Mutating a minibinder against a Bacillales DUF4242 domain-containing protein

The starting design was a 65-residue minibinder laid against a DUF4242 domain-containing protein from Bacillales, or possibly one domain of it.

Target: LTHGYFIVEANDEAEAKQFLTEADISIQLVKEVRLVGKDLDEVKNGDAHVDYLVTWNIPEGITMDQYLARKKKNSVHYEEVPEVEFKRTDVCEDMSKCICLYNAPDEEAVRRARKAVDTPIDGIEKL

Starting design: MKKKIIFFEGEVDPNSPAFKKMIKKLIKQLESKEDTDAPFPEILLKLKDGKTLLLGPNKPVELKN

Predicted structure:
């Protein structure tokens, strides 16, 4: 068995779950997410290559509005680490976690980028 | 009517016939470039044999051993 990450655009959660279950995927985690900072057309027109998946378990008390405002303010600092390409962020609608995707030459570069935008790392995985 | 985006983590056997059938269907869907109402997954899979499957909205990839 192989662990996988699946981001699915669907009419509802049940439709997406059925689609994956019919493909013999044993689902371990399900979260409705919101794409942040880019629109879906922007993401769909970009290169699909992704090097790293980064997660942060969002502390209690941070609202979606606070998260979005902080991200908008801090995102300019990605320019400080030009070897890292920010691909997208998906934030769980329940505010439990955010998932960020990057291209980068190595894990250290990703860690520098996260520090530049002042965002913690709870998980980082090379894809 | 706006579609939702759902994030999943899970386990799969990349050699499963059902999984392979899904991958082939998605690749065909991407090559057609037609808008559909069907679910469209982006699949980010880290394989135990050191290979990675990436399936994005505009760039189909194959599962490789």
């Amino acid at each position: 068995l192989t662990h996988g990450y699946f981001i699915v655009e669907a009419n509802d959660e049940a439709e997406a779950k059925q689609f994956l279950t019919e493909a013999d995927i044993s689902i371990q985690l399900v979260k409705e997410v919101r794409l942040v900072g880019k629109d879906l057309d922007e993401v769909k027109n970009g290169d699909a290559h992704v090097d790293y998946l980064v997660t942060w378990n969002i502390p209690e008390g941070i609202t979606m509005d606070q998260y979005l405002a902080r991200k908008k303010k801090n995102s300019v600092h990605y320019e400080e680490v030009p070897e890292v390409e920010f691909k997208r962020t998906d934030v769980c609608e329940d505010m439990s976690k955010c998932i960020c995707l990057y291209n980068a030459p190595d894990e250290e570069a990703v860690r520098r980028a996260r520090k530049a935008v002042d965002t913690p790392i709870d998980g980082i995985e090379k894809l | 009517m706006k579609k939702k985006i759902i994030f999943f983590e899970g386990e799969v056997d990349p050699n499963s016939p059902a999984f392979k059938k899904m991958i082939k269907k998605l690749i065909k869907q991407l090559e057609s470039k037609e808008d559909t109402d069907a679910p469209f997954p982006e699949i980010l899979l880290k394989l135990k044999d050191g290979k990675t499957l990436l399936l994005g909205p505009n760039k189909p990839v194959e599962l490789k051993n």

The binder's first two strands made backbone hydrogen bonds along either side of the target's first strand, and its helix rested against target Phe19, Ala23 and Asp24. All structures and outcomes here came from computation, and experiments might show something different. Each variant was built on the best design so far and compared with it.

1. K4H/A18Y left predicted binding unchanged. In the binder's first strand, His4 kept the backbone pairing with target Ala10 and added a hydrogen bond to target Glu32. On the helix, Tyr18 touched the same target residues as the alanine, Ala23 and Asp24, so its ring found no new partner. Neither mutation was kept.

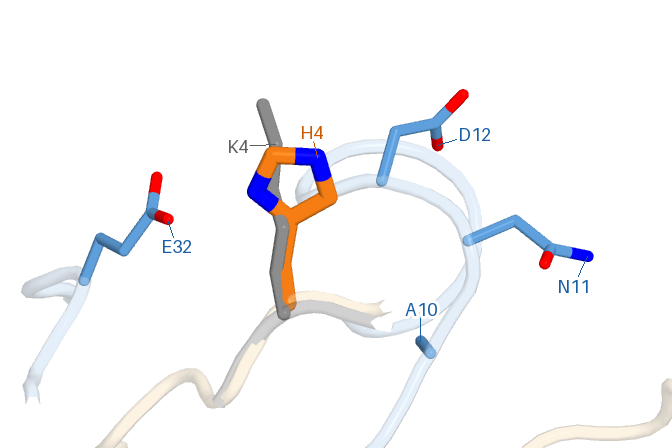
K4H near target Ala10 and Glu32, with the old side chain gray, the new one orange and target residues blue. In every panel, a dashed line is a polar contact in that particular model; the description keeps to bonds found in a majority of the models.

2. S16A/E42D ranked about the same and was set aside. Binder loop residue 16 lost its hydrogen bond to target Asp24. In the second strand, the shorter Asp42 stopped packing against target Ile7 but preserved the salt bridge to target Arg88, suggesting that charge mattered more than length there.

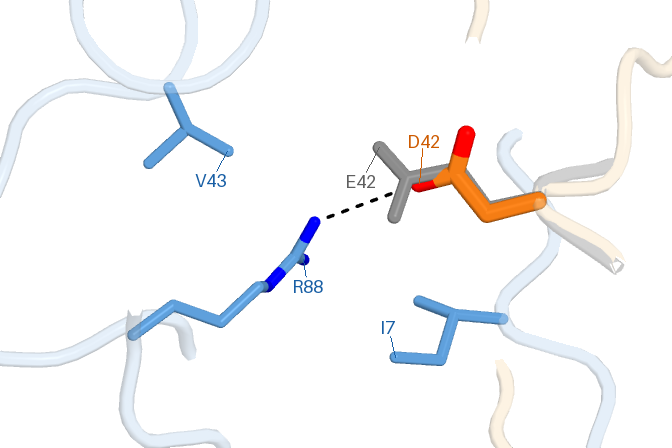
E42D with target Ile7, Val43 and Arg88.

3. G10A/L44F improved predicted binding and became the best design so far. Ala10 gave the binder's first strand a methyl group against target Phe6. In the second strand, Phe44 retained the leucine's contacts with target Tyr5, Leu101 and Leu127 and also reached Ile7 and Val50. Both mutations plausibly buried more nonpolar surface, though this variant could not separate their contributions.

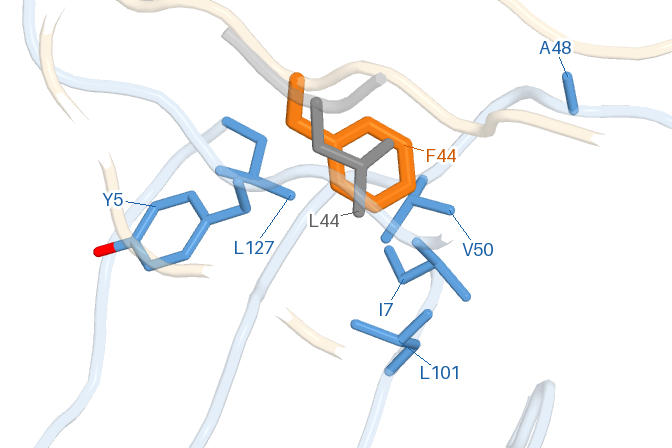
L44F among target Tyr5, Ile7, Val50, Leu101 and Leu127.

4. E11Q/I43S ranked worse and was dropped. Gln11, in the binder's first strand, formed new hydrogen bonds to target His3 and Gln28. In the second strand, however, Ser43 lost the isoleucine's packing against target Phe6. A small polar side chain covers an aromatic ring poorly, which may have outweighed the added bonds.

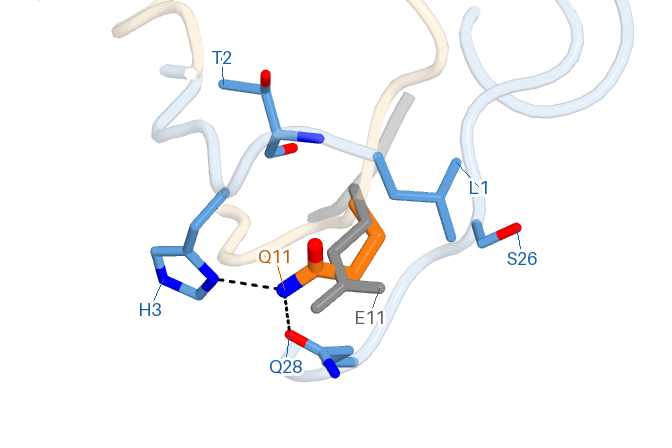
E11Q beside target Leu1, Thr2, His3, Ser26 and Gln28.

5. A18I/E42R was less likely to bind, by the model, and was not kept. Ile18 on the binder's helix touched target Asp24 as well as Ala23. Arg42 replaced the salt bridge to target Arg88 with a positive charge close to it. That repulsion seemed the likelier cause, although the mutations were tested together.

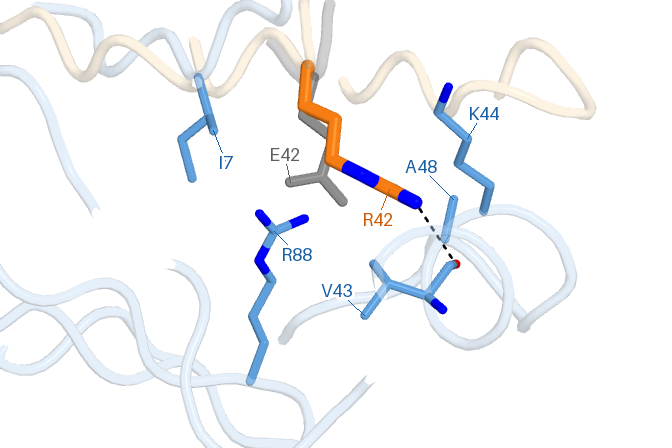
E42R with target Ile7, Lys44 and Arg88.

6. M1E/D13T sharply reduced predicted binding and was discarded. Both binder positions lay in loops at the margin of the interface. Met1 had only grazed target Asn11, and Glu1 had no consistent partner, while residue 13 brushed target Leu1 before and after. Some packing was lost elsewhere, but the contacts did not explain so large a drop.

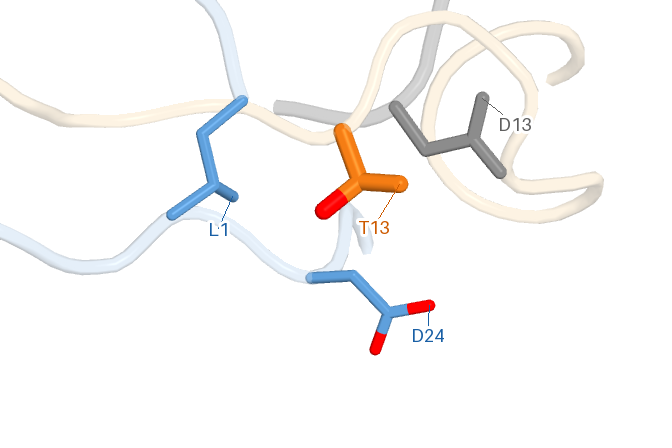
D13T near target Leu1 and Asp24.

7. I5L/V12A had a positive predicted effect, and both mutations were carried forward. In the binder's first strand, Leu5 stayed against target Leu35 and Leu40 and traded side-chain packing on Val33 for Glu9. Ala12 gave up contact with target Ile25 but gained a hydrogen bond to target Thr2 through its backbone. The strand may have settled more comfortably, though neither mutation could be credited alone.

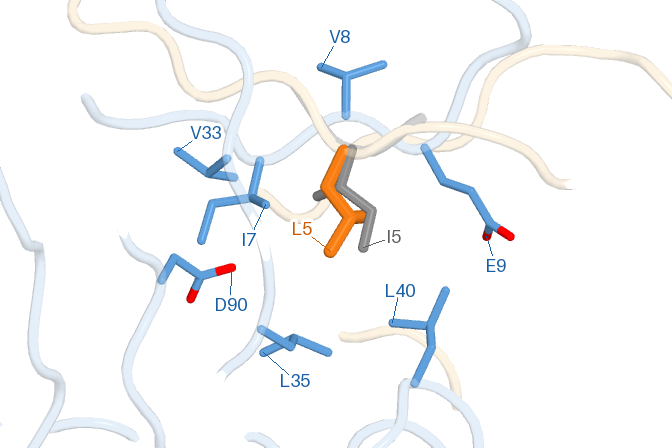
I5L among target Glu9, Val33, Leu35 and Leu40.

8. L26T made no real difference to predicted binding and was left out. Leu26 on the binder's helix had packed against target Phe19, which the smaller threonine hardly reached. That contact was apparently dispensable, perhaps because binder Met22 and Pro39 also lay against the ring.

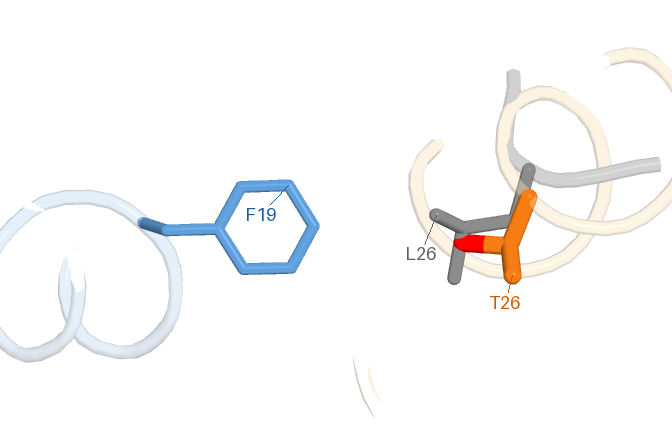
L26T beside target Phe19.

9. With F44N, the design was expected to be a much weaker binder, so Phe44 stayed. Asn44 maintained the second strand's backbone pairing with target Tyr5 and still touched Leu127, but lost the packing against target Tyr5, Ile7 and Val50. A short, polar amide presumably left this hydrophobic patch poorly covered, and strand pairing could not compensate.

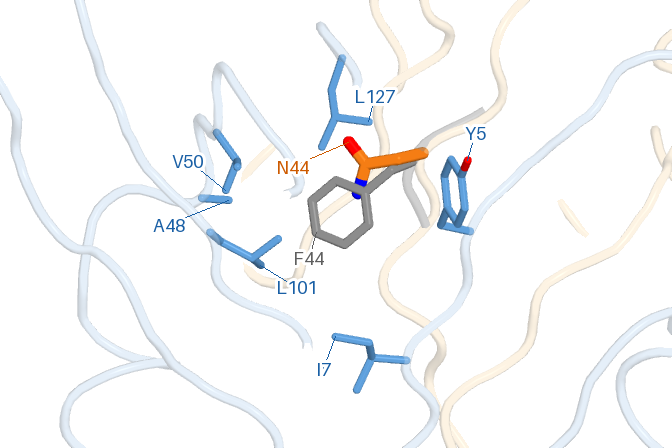
F44N among target Tyr5, Ile7, Val50 and Leu127.

10. F8L/N65W ranked far worse and was dropped. Phe8, in the binder's first strand, had filled a pocket lined by target Phe6, Val8, Ala16, Lys17, Leu20, Ile27 and Val30. Leucine kept most of these neighbors but no longer reached Ala16. At the binder's C-terminus, Trp65 found no stable partner, and the asparagine had only skimmed target Lys126. An underfilled pocket was the more plausible explanation.

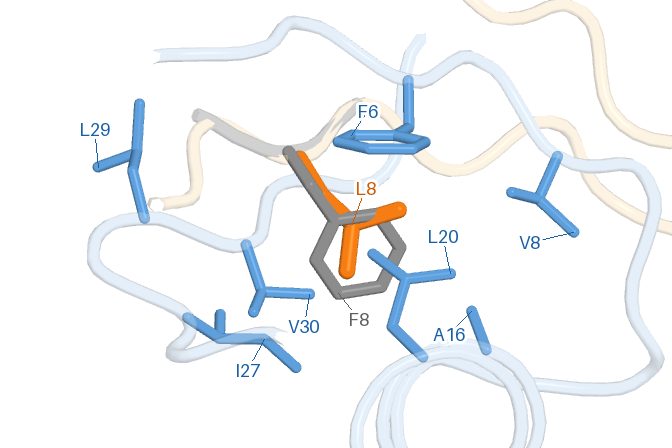
F8L among target Phe6, Val8, Ala16, Leu20, Ile27 and Val30.

11. P57Y ranked better and became the best design so far. Pro57, in a binder loop, had packed only against target Lys44. Tyrosine kept that contact, extended along the same target helix to Leu40 and Val43, and hydrogen-bonded to target Glu9. The gain belonged to this single mutation and probably came from the larger side chain covering surface that proline could not reach.

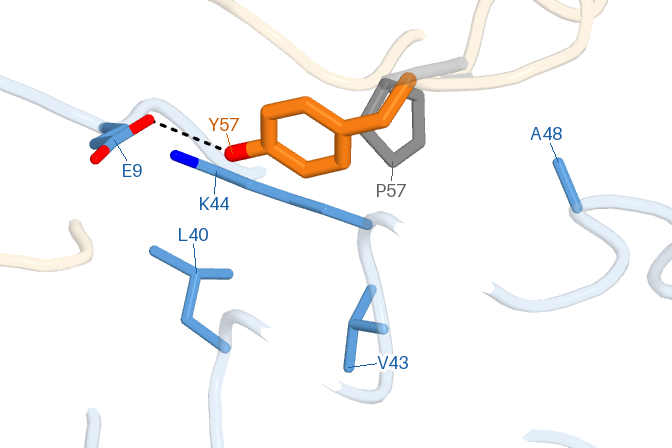
P57Y with target Glu9, Leu40, Val43 and Lys44.

12. F44I/N58T left predicted binding level and was not adopted. Binder Ile44 packed against target Tyr5, Val50 and Leu127, as the phenylalanine did. In the loop, Thr58 kept a hydrogen bond to the backbone of target Gly46, lost the one to Lys44 and touched Asn45. Set beside F44N, this suggested that position 44 needed hydrophobic bulk but not necessarily a ring.

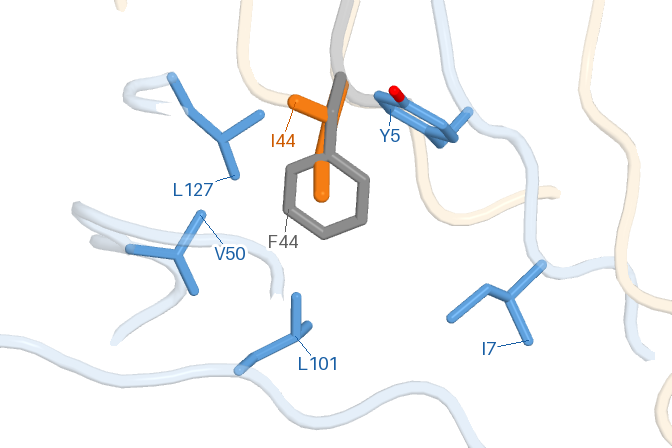
F44I among target Tyr5, Val50 and Leu127.

13. Reverting with A10G had a neutral predicted effect, and Ala10 was retained. Binder Gly10 lost the packing against target Phe6, stayed paired with target Gly4 and added a hydrogen bond to target His3 through its backbone. The methyl group seemed to matter little, hinting that L44F had supplied the gain in variant 3, although the background had changed since then.

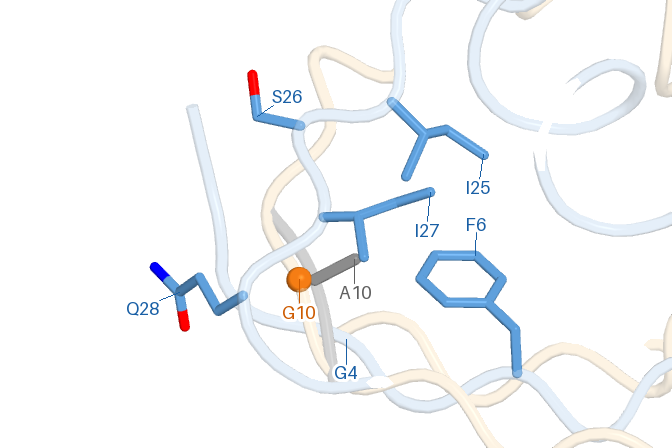
A10G near target Gly4 and Phe6.

14. N65Y ranked about the same and was not kept. The binder's terminal asparagine had lightly brushed target Lys126 and Leu127, and tyrosine made no lasting contact. Since an aromatic residue was tolerated here, suspicion for variant 10 fell further on F8L, though tryptophan was never tested alone.

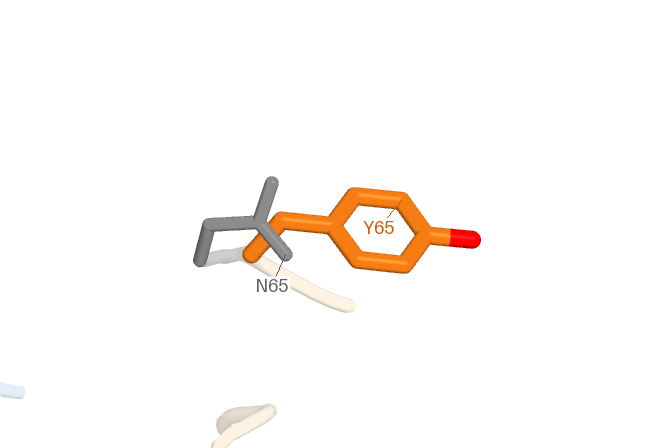
N65Y, with no target residue close enough to be drawn.

15. The predicted effect of L5Q/S16V was negative, and neither mutation was retained. In the binder's first strand, Gln5 touched target Ile7 but lost the packing against Glu9, Leu35 and Leu40. Val16 could not make the serine's hydrogen bond to target Asp24. Losing that bond had been tolerated in variant 2, so the polar glutamine at a largely hydrophobic site was the likelier problem.

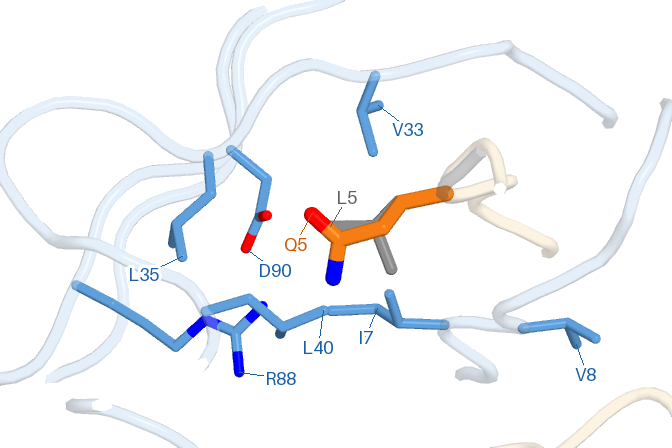
L5Q among target Ile7, Val33, Leu35 and Leu40.

16. F40H/E42K greatly reduced predicted binding and was discarded. Both mutations lay in the binder's second strand and preserved its backbone pairing. His40 added a hydrogen bond to target Glu9, while Lys42 turned the salt bridge with target Arg88 into a meeting of like charges. As in variant 5, repulsion was a reasonable inference, though removing Phe40 may also have contributed.

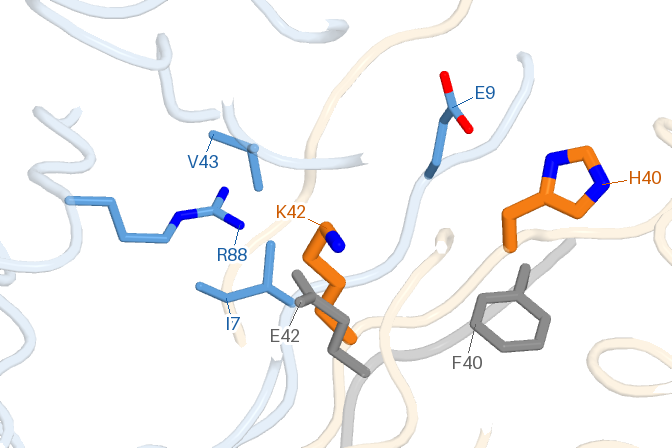
E42K and F40H with target Ile7, Glu9, Val43 and Arg88.

17. Y57F left predicted binding unchanged, so Tyr57 remained. Without the hydroxyl, the binder's loop lost its hydrogen bond to target Glu9, but the ring still packed against target Leu40, Val43 and Lys44 and also touched Ile7. Ring packing therefore seemed to account for most of the benefit of P57Y.

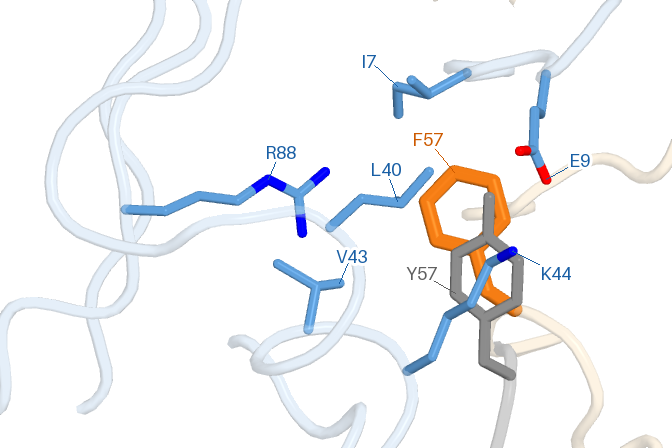
Y57F with target Ile7, Glu9, Leu40, Val43 and Lys44.

The best design overall came from variant 11 and carried I5L/G10A/V12A/L44F/P57Y. It ranked far better than the start, and its interface was predicted with confidence.

Final design: MKKKLIFFEAEADPNSPAFKKMIKKLIKQLESKEDTDAPFPEIFLKLKDGKTLLLGYNKPVELKN

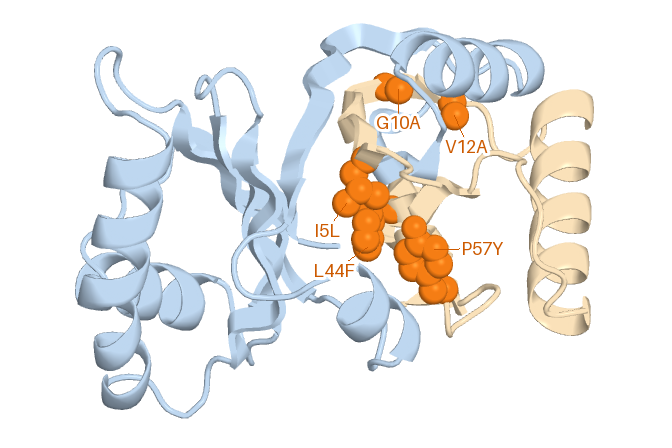
The final complex, with the target pale blue, the binder pale orange and the side chains that differ from the start as orange spheres.

For this target, the predictions favored two binder strands paired along the target's first strand and anchored by hydrophobic side chains. Binder position 44 did well with phenylalanine or isoleucine against target Tyr5, Val50 and Leu127, and position 57 with tyrosine or phenylalanine against target Leu40, Val43 and Lys44. Paired mutations gave less certain support for binder Phe8 in the pocket between target Phe6 and Leu20, Leu5 against target Leu35 and Leu40, Ile43 over target Phe6, and an acidic residue at 42 facing target Arg88. Small residues suited binder positions 10 and 12, while extra bulk at 18 or 65 brought no evident gain.

The predictions argued against polar side chains at binder positions 5, 43 and 44, a smaller residue at 8, a positive charge at 42, and the unexplained M1E/D13T combination. Added hydrogen bonds alone were a poor guide, and the modelled designs generally fared best with the hydrophobic patches covered and the salt bridge to target Arg88 intact.